The target is bacterial ribosome-binding factor A.

Target sequence: MSLRNERVRKTLMKEISDIILREIKDPNLSGVVSITDVEVSSDNSSARVYFSVFGDENAKKATAKALENNVSKIRHEVGKRIRLRHTPALHFVEDNSLERGAKVTELLNKISRGEI

Starting nanobody, numbered sequentially rather than by an antibody scheme: QVQLQESGGGSVQAGGSLRLSCVASGSNIIVVLFDWYRQAPGKQRELVAGIFLDGSISYGDFVKGRFTISRDNAKNTVYLQMDSLKPEDTAVYYCAALILRRSNIVGRYWGHGTQVTVSS

All structures and effects on binding described here are a model's predictions, plausible perhaps, but never measured.

The first variant carried S103L, at a CDR3 serine that had no steady contact with the target. Predicted affinity was essentially unchanged, and the starting design remained the current lead. The pose shifted, but the leucine found no lasting partner either.

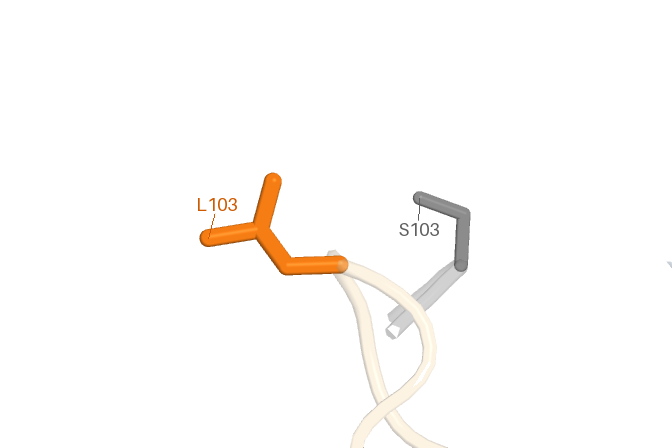
S103L, with the old binder laid onto the new pose and the old side chain in gray and the new in orange; target residues, blue in close-ups, are too distant to appear here. Each close-up shows one of several predicted models, with close polar atoms joined by dashes; the description keeps to bonds found in a majority of the models.

D54V replaced a CDR2 aspartate that formed a salt bridge with target K103 and lay against target L107. The change was predicted to destabilize the complex and was dropped. No reliable pose emerged. Valine cannot pair with a lysine's charge, so losing the salt bridge was a likely cause.

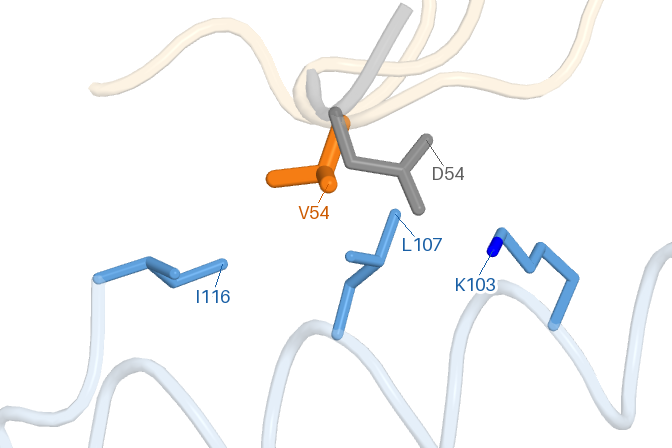
D54V laid onto the earlier pose, beside target K103, L107 and I116.

V32F and N104I were tested together. Binder V32, in CDR1, rested on target L107, while N104, in CDR3, had no consistent partner. Predicted affinity was lower than the current lead's, and neither change was kept. The variant could not be placed with confidence. Phenylalanine may have crowded the target helix, but the two effects could not be separated.

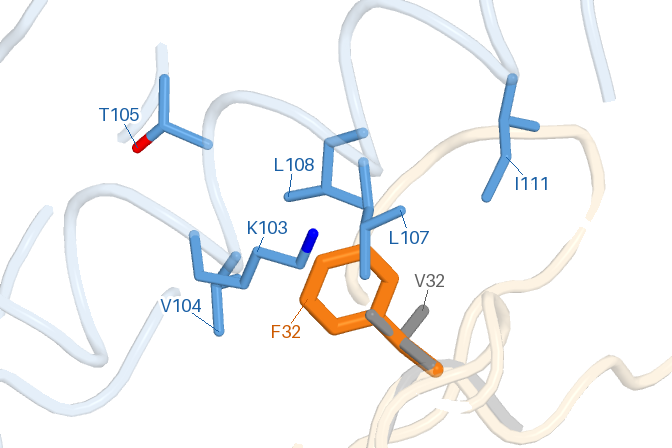
V32F laid onto the earlier pose, near target K103, V104, L107, L108 and I111.

L33Y put a tyrosine in CDR1 where leucine had packed against R100, in a target loop. This was predicted to destabilize the complex, and the leucine stayed. The binding mode became uncertain, perhaps because a bulkier, rigid ring could not reproduce leucine's fit against the arginine.

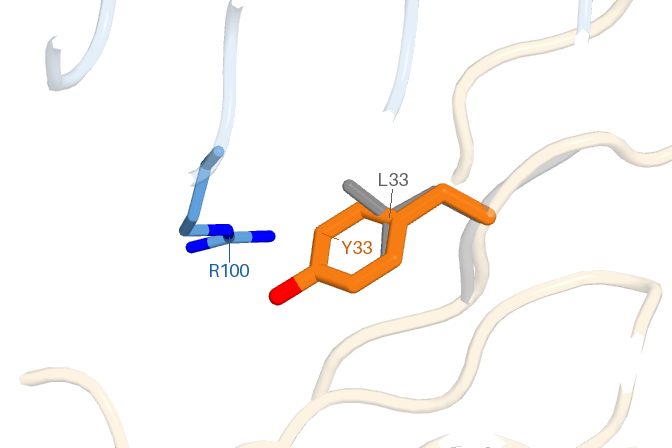
L33Y laid onto the earlier pose, next to target R100.

R101L changed a CDR3 arginine that made no persistent target contact. Predicted affinity stayed about level, so the current lead stood. The nanobody settled differently, yet the leucine also remained unengaged, suggesting that added hydrophobicity had nothing to act on there.

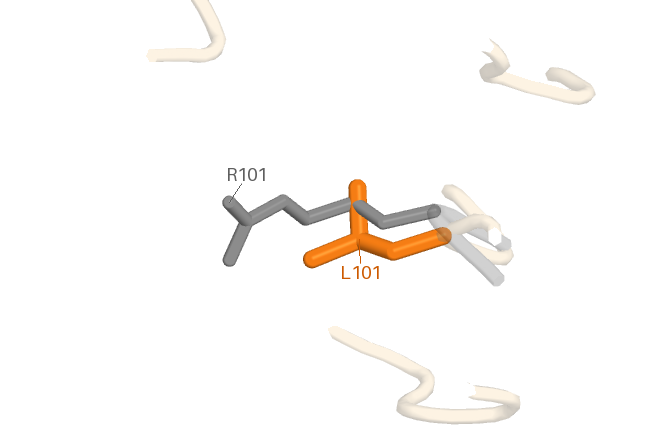
R101L, with the old binder laid onto the new pose and no target residue near enough to draw.

D35W exchanged the CDR1 aspartate that formed a salt bridge with target R100 for tryptophan. Predicted affinity fell, and the variant was set aside. It gave no dependable pose. The large, neutral ring removed the arginine's charge partner and may also have been hard to accommodate.

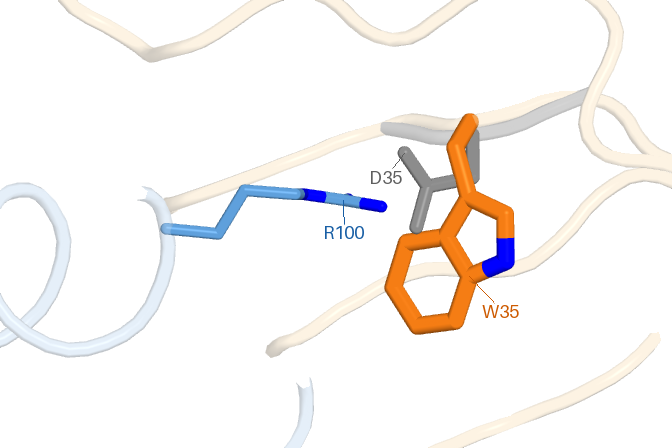
D35W laid onto the earlier pose, next to target R100.

D54Y returned to the binder aspartate that touched target K103 and L107. The tyrosine was predicted to destabilize the complex and was not adopted. Its placement was unresolved. Although tyrosine can form hydrogen bonds, its hydroxyl was probably a poor substitute for a compact negative charge.

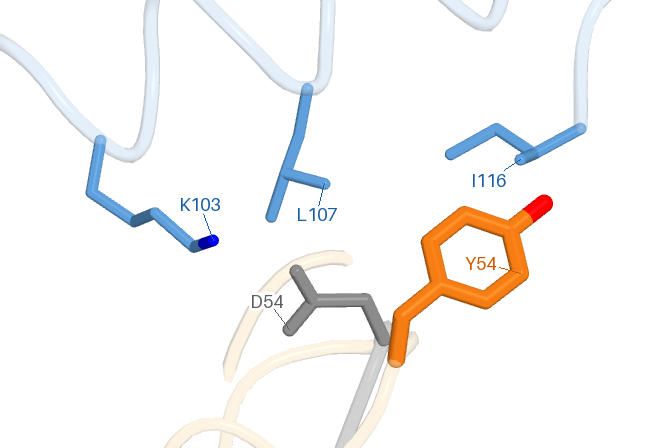
D54Y laid onto the earlier pose, beside target K103, L107 and I116.

L33G removed the binder side chain that leaned on target R100. Predicted affinity was lower, leaving the current lead in place. No trustworthy pose was found. Glycine offers no side-chain packing and loosens the backbone; together with L33Y, this suggested that the site favored something of leucine's size and shape.

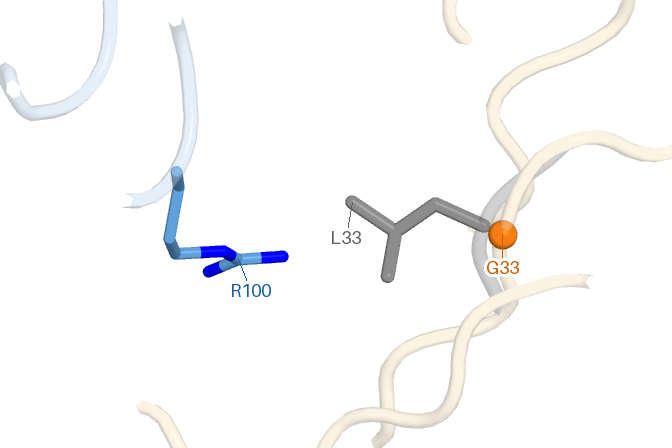
L33G laid onto the earlier pose, next to target R100.

D54L put a leucine, close to aspartate in shape, at the binder position contacting target K103 and L107. It was predicted to destabilize the complex and was discarded. Again there was no convincing pose. Valine, tyrosine and leucine all lacked the negative charge, which pointed to the salt bridge mattering more than extra nonpolar surface beside target L107.

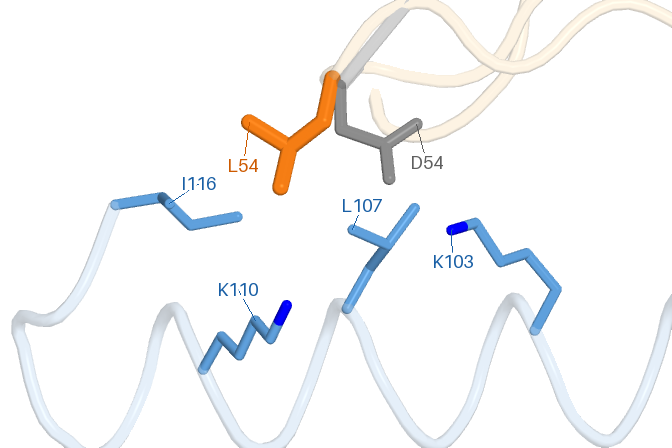
D54L laid onto the earlier pose, among target K103, L107, K110 and I116.

N104R introduced arginine at the CDR3 asparagine that had no steady target contact. Predicted affinity was higher, and this variant became the current lead. The pose shifted: binder R104 packed against target L21 and L29, hydrogen-bonded to the backbone of target I24, and made a backbone-to-backbone hydrogen bond with V33 in a target strand. Elsewhere, binder L100 reached target V32, and binder R101 formed a salt bridge with target D18 while touching L21. The gain plausibly came from this broader docking of CDR3 rather than from any single contact.

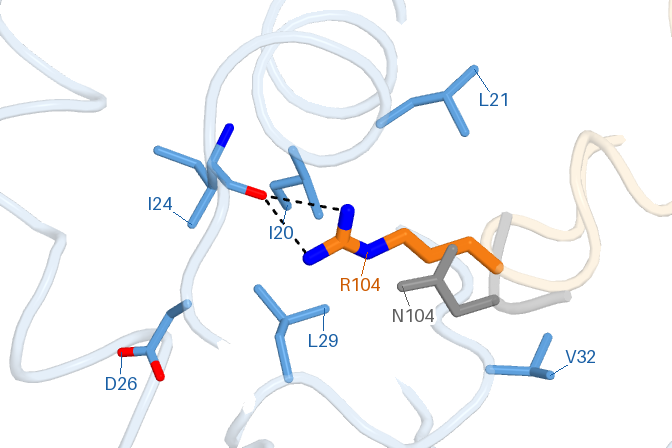
N104R, with the old binder laid onto the new pose, near target I20, L21, I24, D26, L29 and V32.

L33D and S56D were made together on that lead. Binder L33 had packed against target R100, and S56, in CDR2, had hydrogen-bonded to target K103. Predicted affinity was far lower, and both changes were rejected. The complex had no well-defined pose. Although each new acid replaced a residue touching a positive side chain, leucine's packing was lost, and the added charges may have repelled binder D35 and D54. Neither change could be blamed individually.

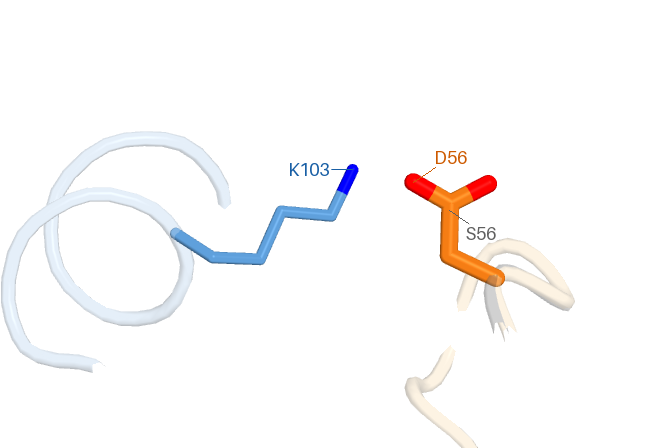
S56D laid onto the earlier pose, next to target K103.

D35E lengthened the binder's salt-bridge partner for target R100 by one methylene group. This was predicted to destabilize the complex greatly, so aspartate was retained. The variant could not be reliably positioned. Because the charge was preserved, the result suggested that reach and geometry mattered too, consistent with the outcome for tryptophan.

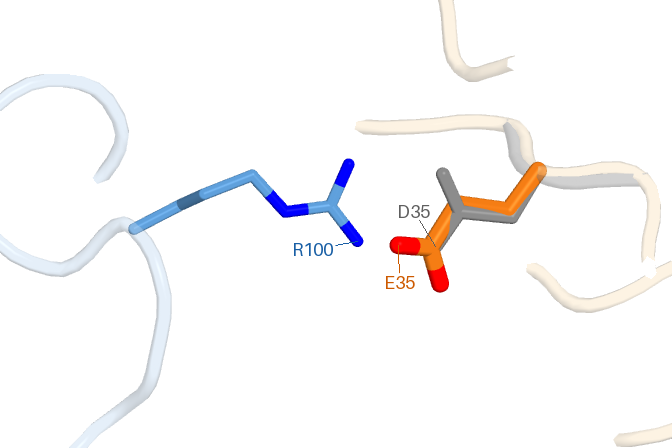
D35E laid onto the earlier pose, next to target R100.

V106I and G107M changed adjacent CDR3 residues. In the current lead, binder V106 packed against target V32 and L108 and hydrogen-bonded through its backbone to target V33 and S34; G107 had no stable contact. The pair was predicted to stabilize the complex, and both changes were carried forward. Binder I106 kept valine's interactions and added packing against target S34 and F54, while M107 met S17 on a target helix. The larger nonpolar side chains probably filled the interface better, though the share due to each was unknown.

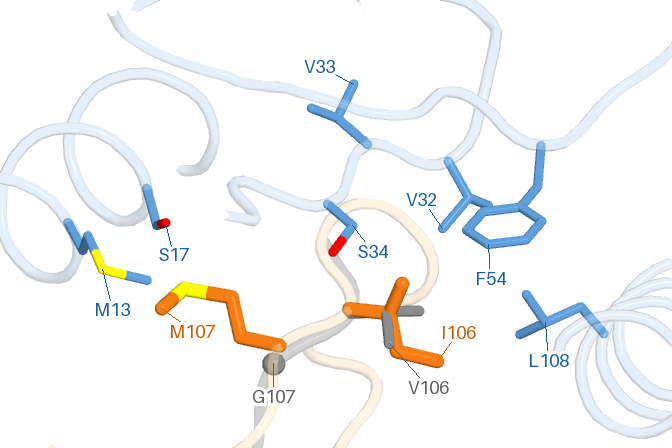
V106I and G107M, with target M13, S17, V32, V33, S34, F54 and L108.

R104V shortened the binder residue that lay against target L21 and L29 and paired with the backbone of target V33. Predicted affinity hardly moved, and the current lead kept its arginine. Valine lost the L29 contact but preserved the L21 packing and the backbone bond. In this background, those shared features seemed to matter more than arginine's charge or length.

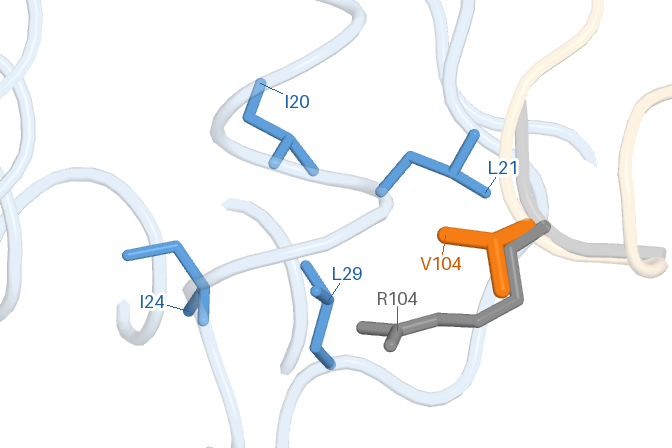
R104V, with target I20, L21, I24 and L29.

S103L and R104V were then combined. Binder S103 now just grazed target V32, while R104 still contacted target L21, L29 and V33. The pair was predicted to leave stability about the same and was not kept. Binder L103 only brushed target V32 and I111, and V104 behaved as it had alone. Position 103 of the binder appeared too peripheral for a leucine to help.

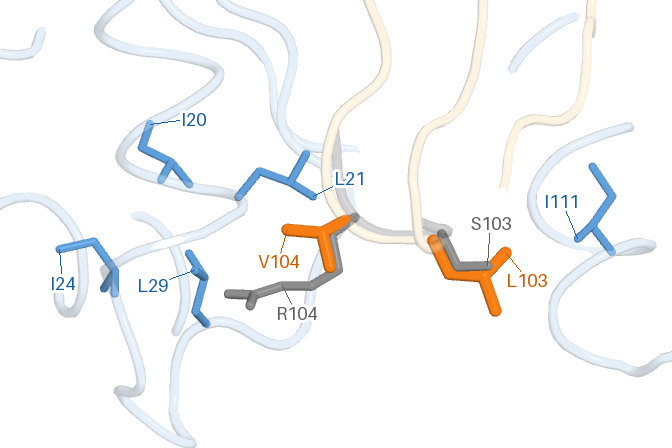
R104V and S103L, with target I20, L21, I24, L29 and I111.

I106M replaced the binder isoleucine that packed against target V32, S34, F54 and L108 and made backbone hydrogen bonds to target V33 and S34. Predicted affinity rose, making this variant the current lead. Methionine gave up the packing on target V32 but kept the other interactions, reached target V104, and added a backbone-to-backbone hydrogen bond with target I35. Its flexible, unbranched side chain may have fitted between strand and helix while letting the backbones pair more fully.

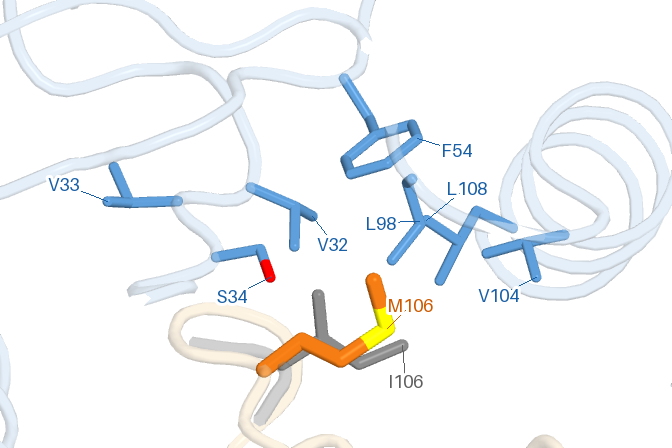
I106M, with target V32, V33, S34, F54, L98, V104 and L108.

That variant was the best overall, differing from the start by N104R, V106M and G107M. Its predicted affinity was far higher than the starting design's, and its interface was modelled with confidence.

Final sequence: QVQLQESGGGSVQAGGSLRLSCVASGSNIIVVLFDWYRQAPGKQRELVAGIFLDGSISYGDFVKGRFTISRDNAKNTVYLQMDSLKPEDTAVYYCAALILRRSRIMMRYWGHGTQVTVSS

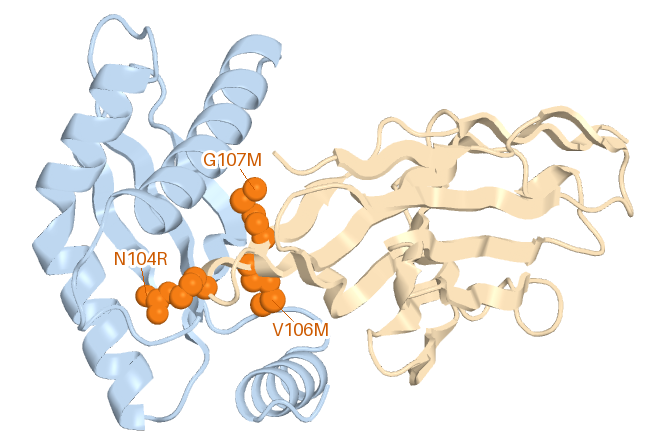
The final complex, with the target in pale blue, the binder in pale orange and side chains that differ from the start as orange spheres.

For this target, the predictions favored preserving the contacts around target R100 and K103. These called for a short acid at binder 35, a leucine at 33 and a negative charge at 54, with S56 also hydrogen-bonding to the lysine. Next to them, binder I30, V32, F52, L53, L98 and L100 covered the nonpolar helix face formed by target V104, L107, L108 and I111, although none of these binder residues was changed on its own.

The predicted gains came from CDR3, which in the final model paired its backbone with target V33 and I35. Binder 104 was served about equally by arginine or valine, each packing against target L21. At binder 106, a long, flexible hydrophobic side chain was favored, reaching target F54, V104 and L108. In the final model, binder I105 also lay against target S17, I20, L21 and V33, M107 touched target M13, and R101 formed a salt bridge with target D18.

The predictions argued against neutral replacements for binder D54, longer or bulkier ones for D35, and tyrosine or glycine for L33. The combinations L33D with S56D and V32F with N104I were also disfavored. Leucine at binder positions that scarcely reached the target brought no predicted benefit.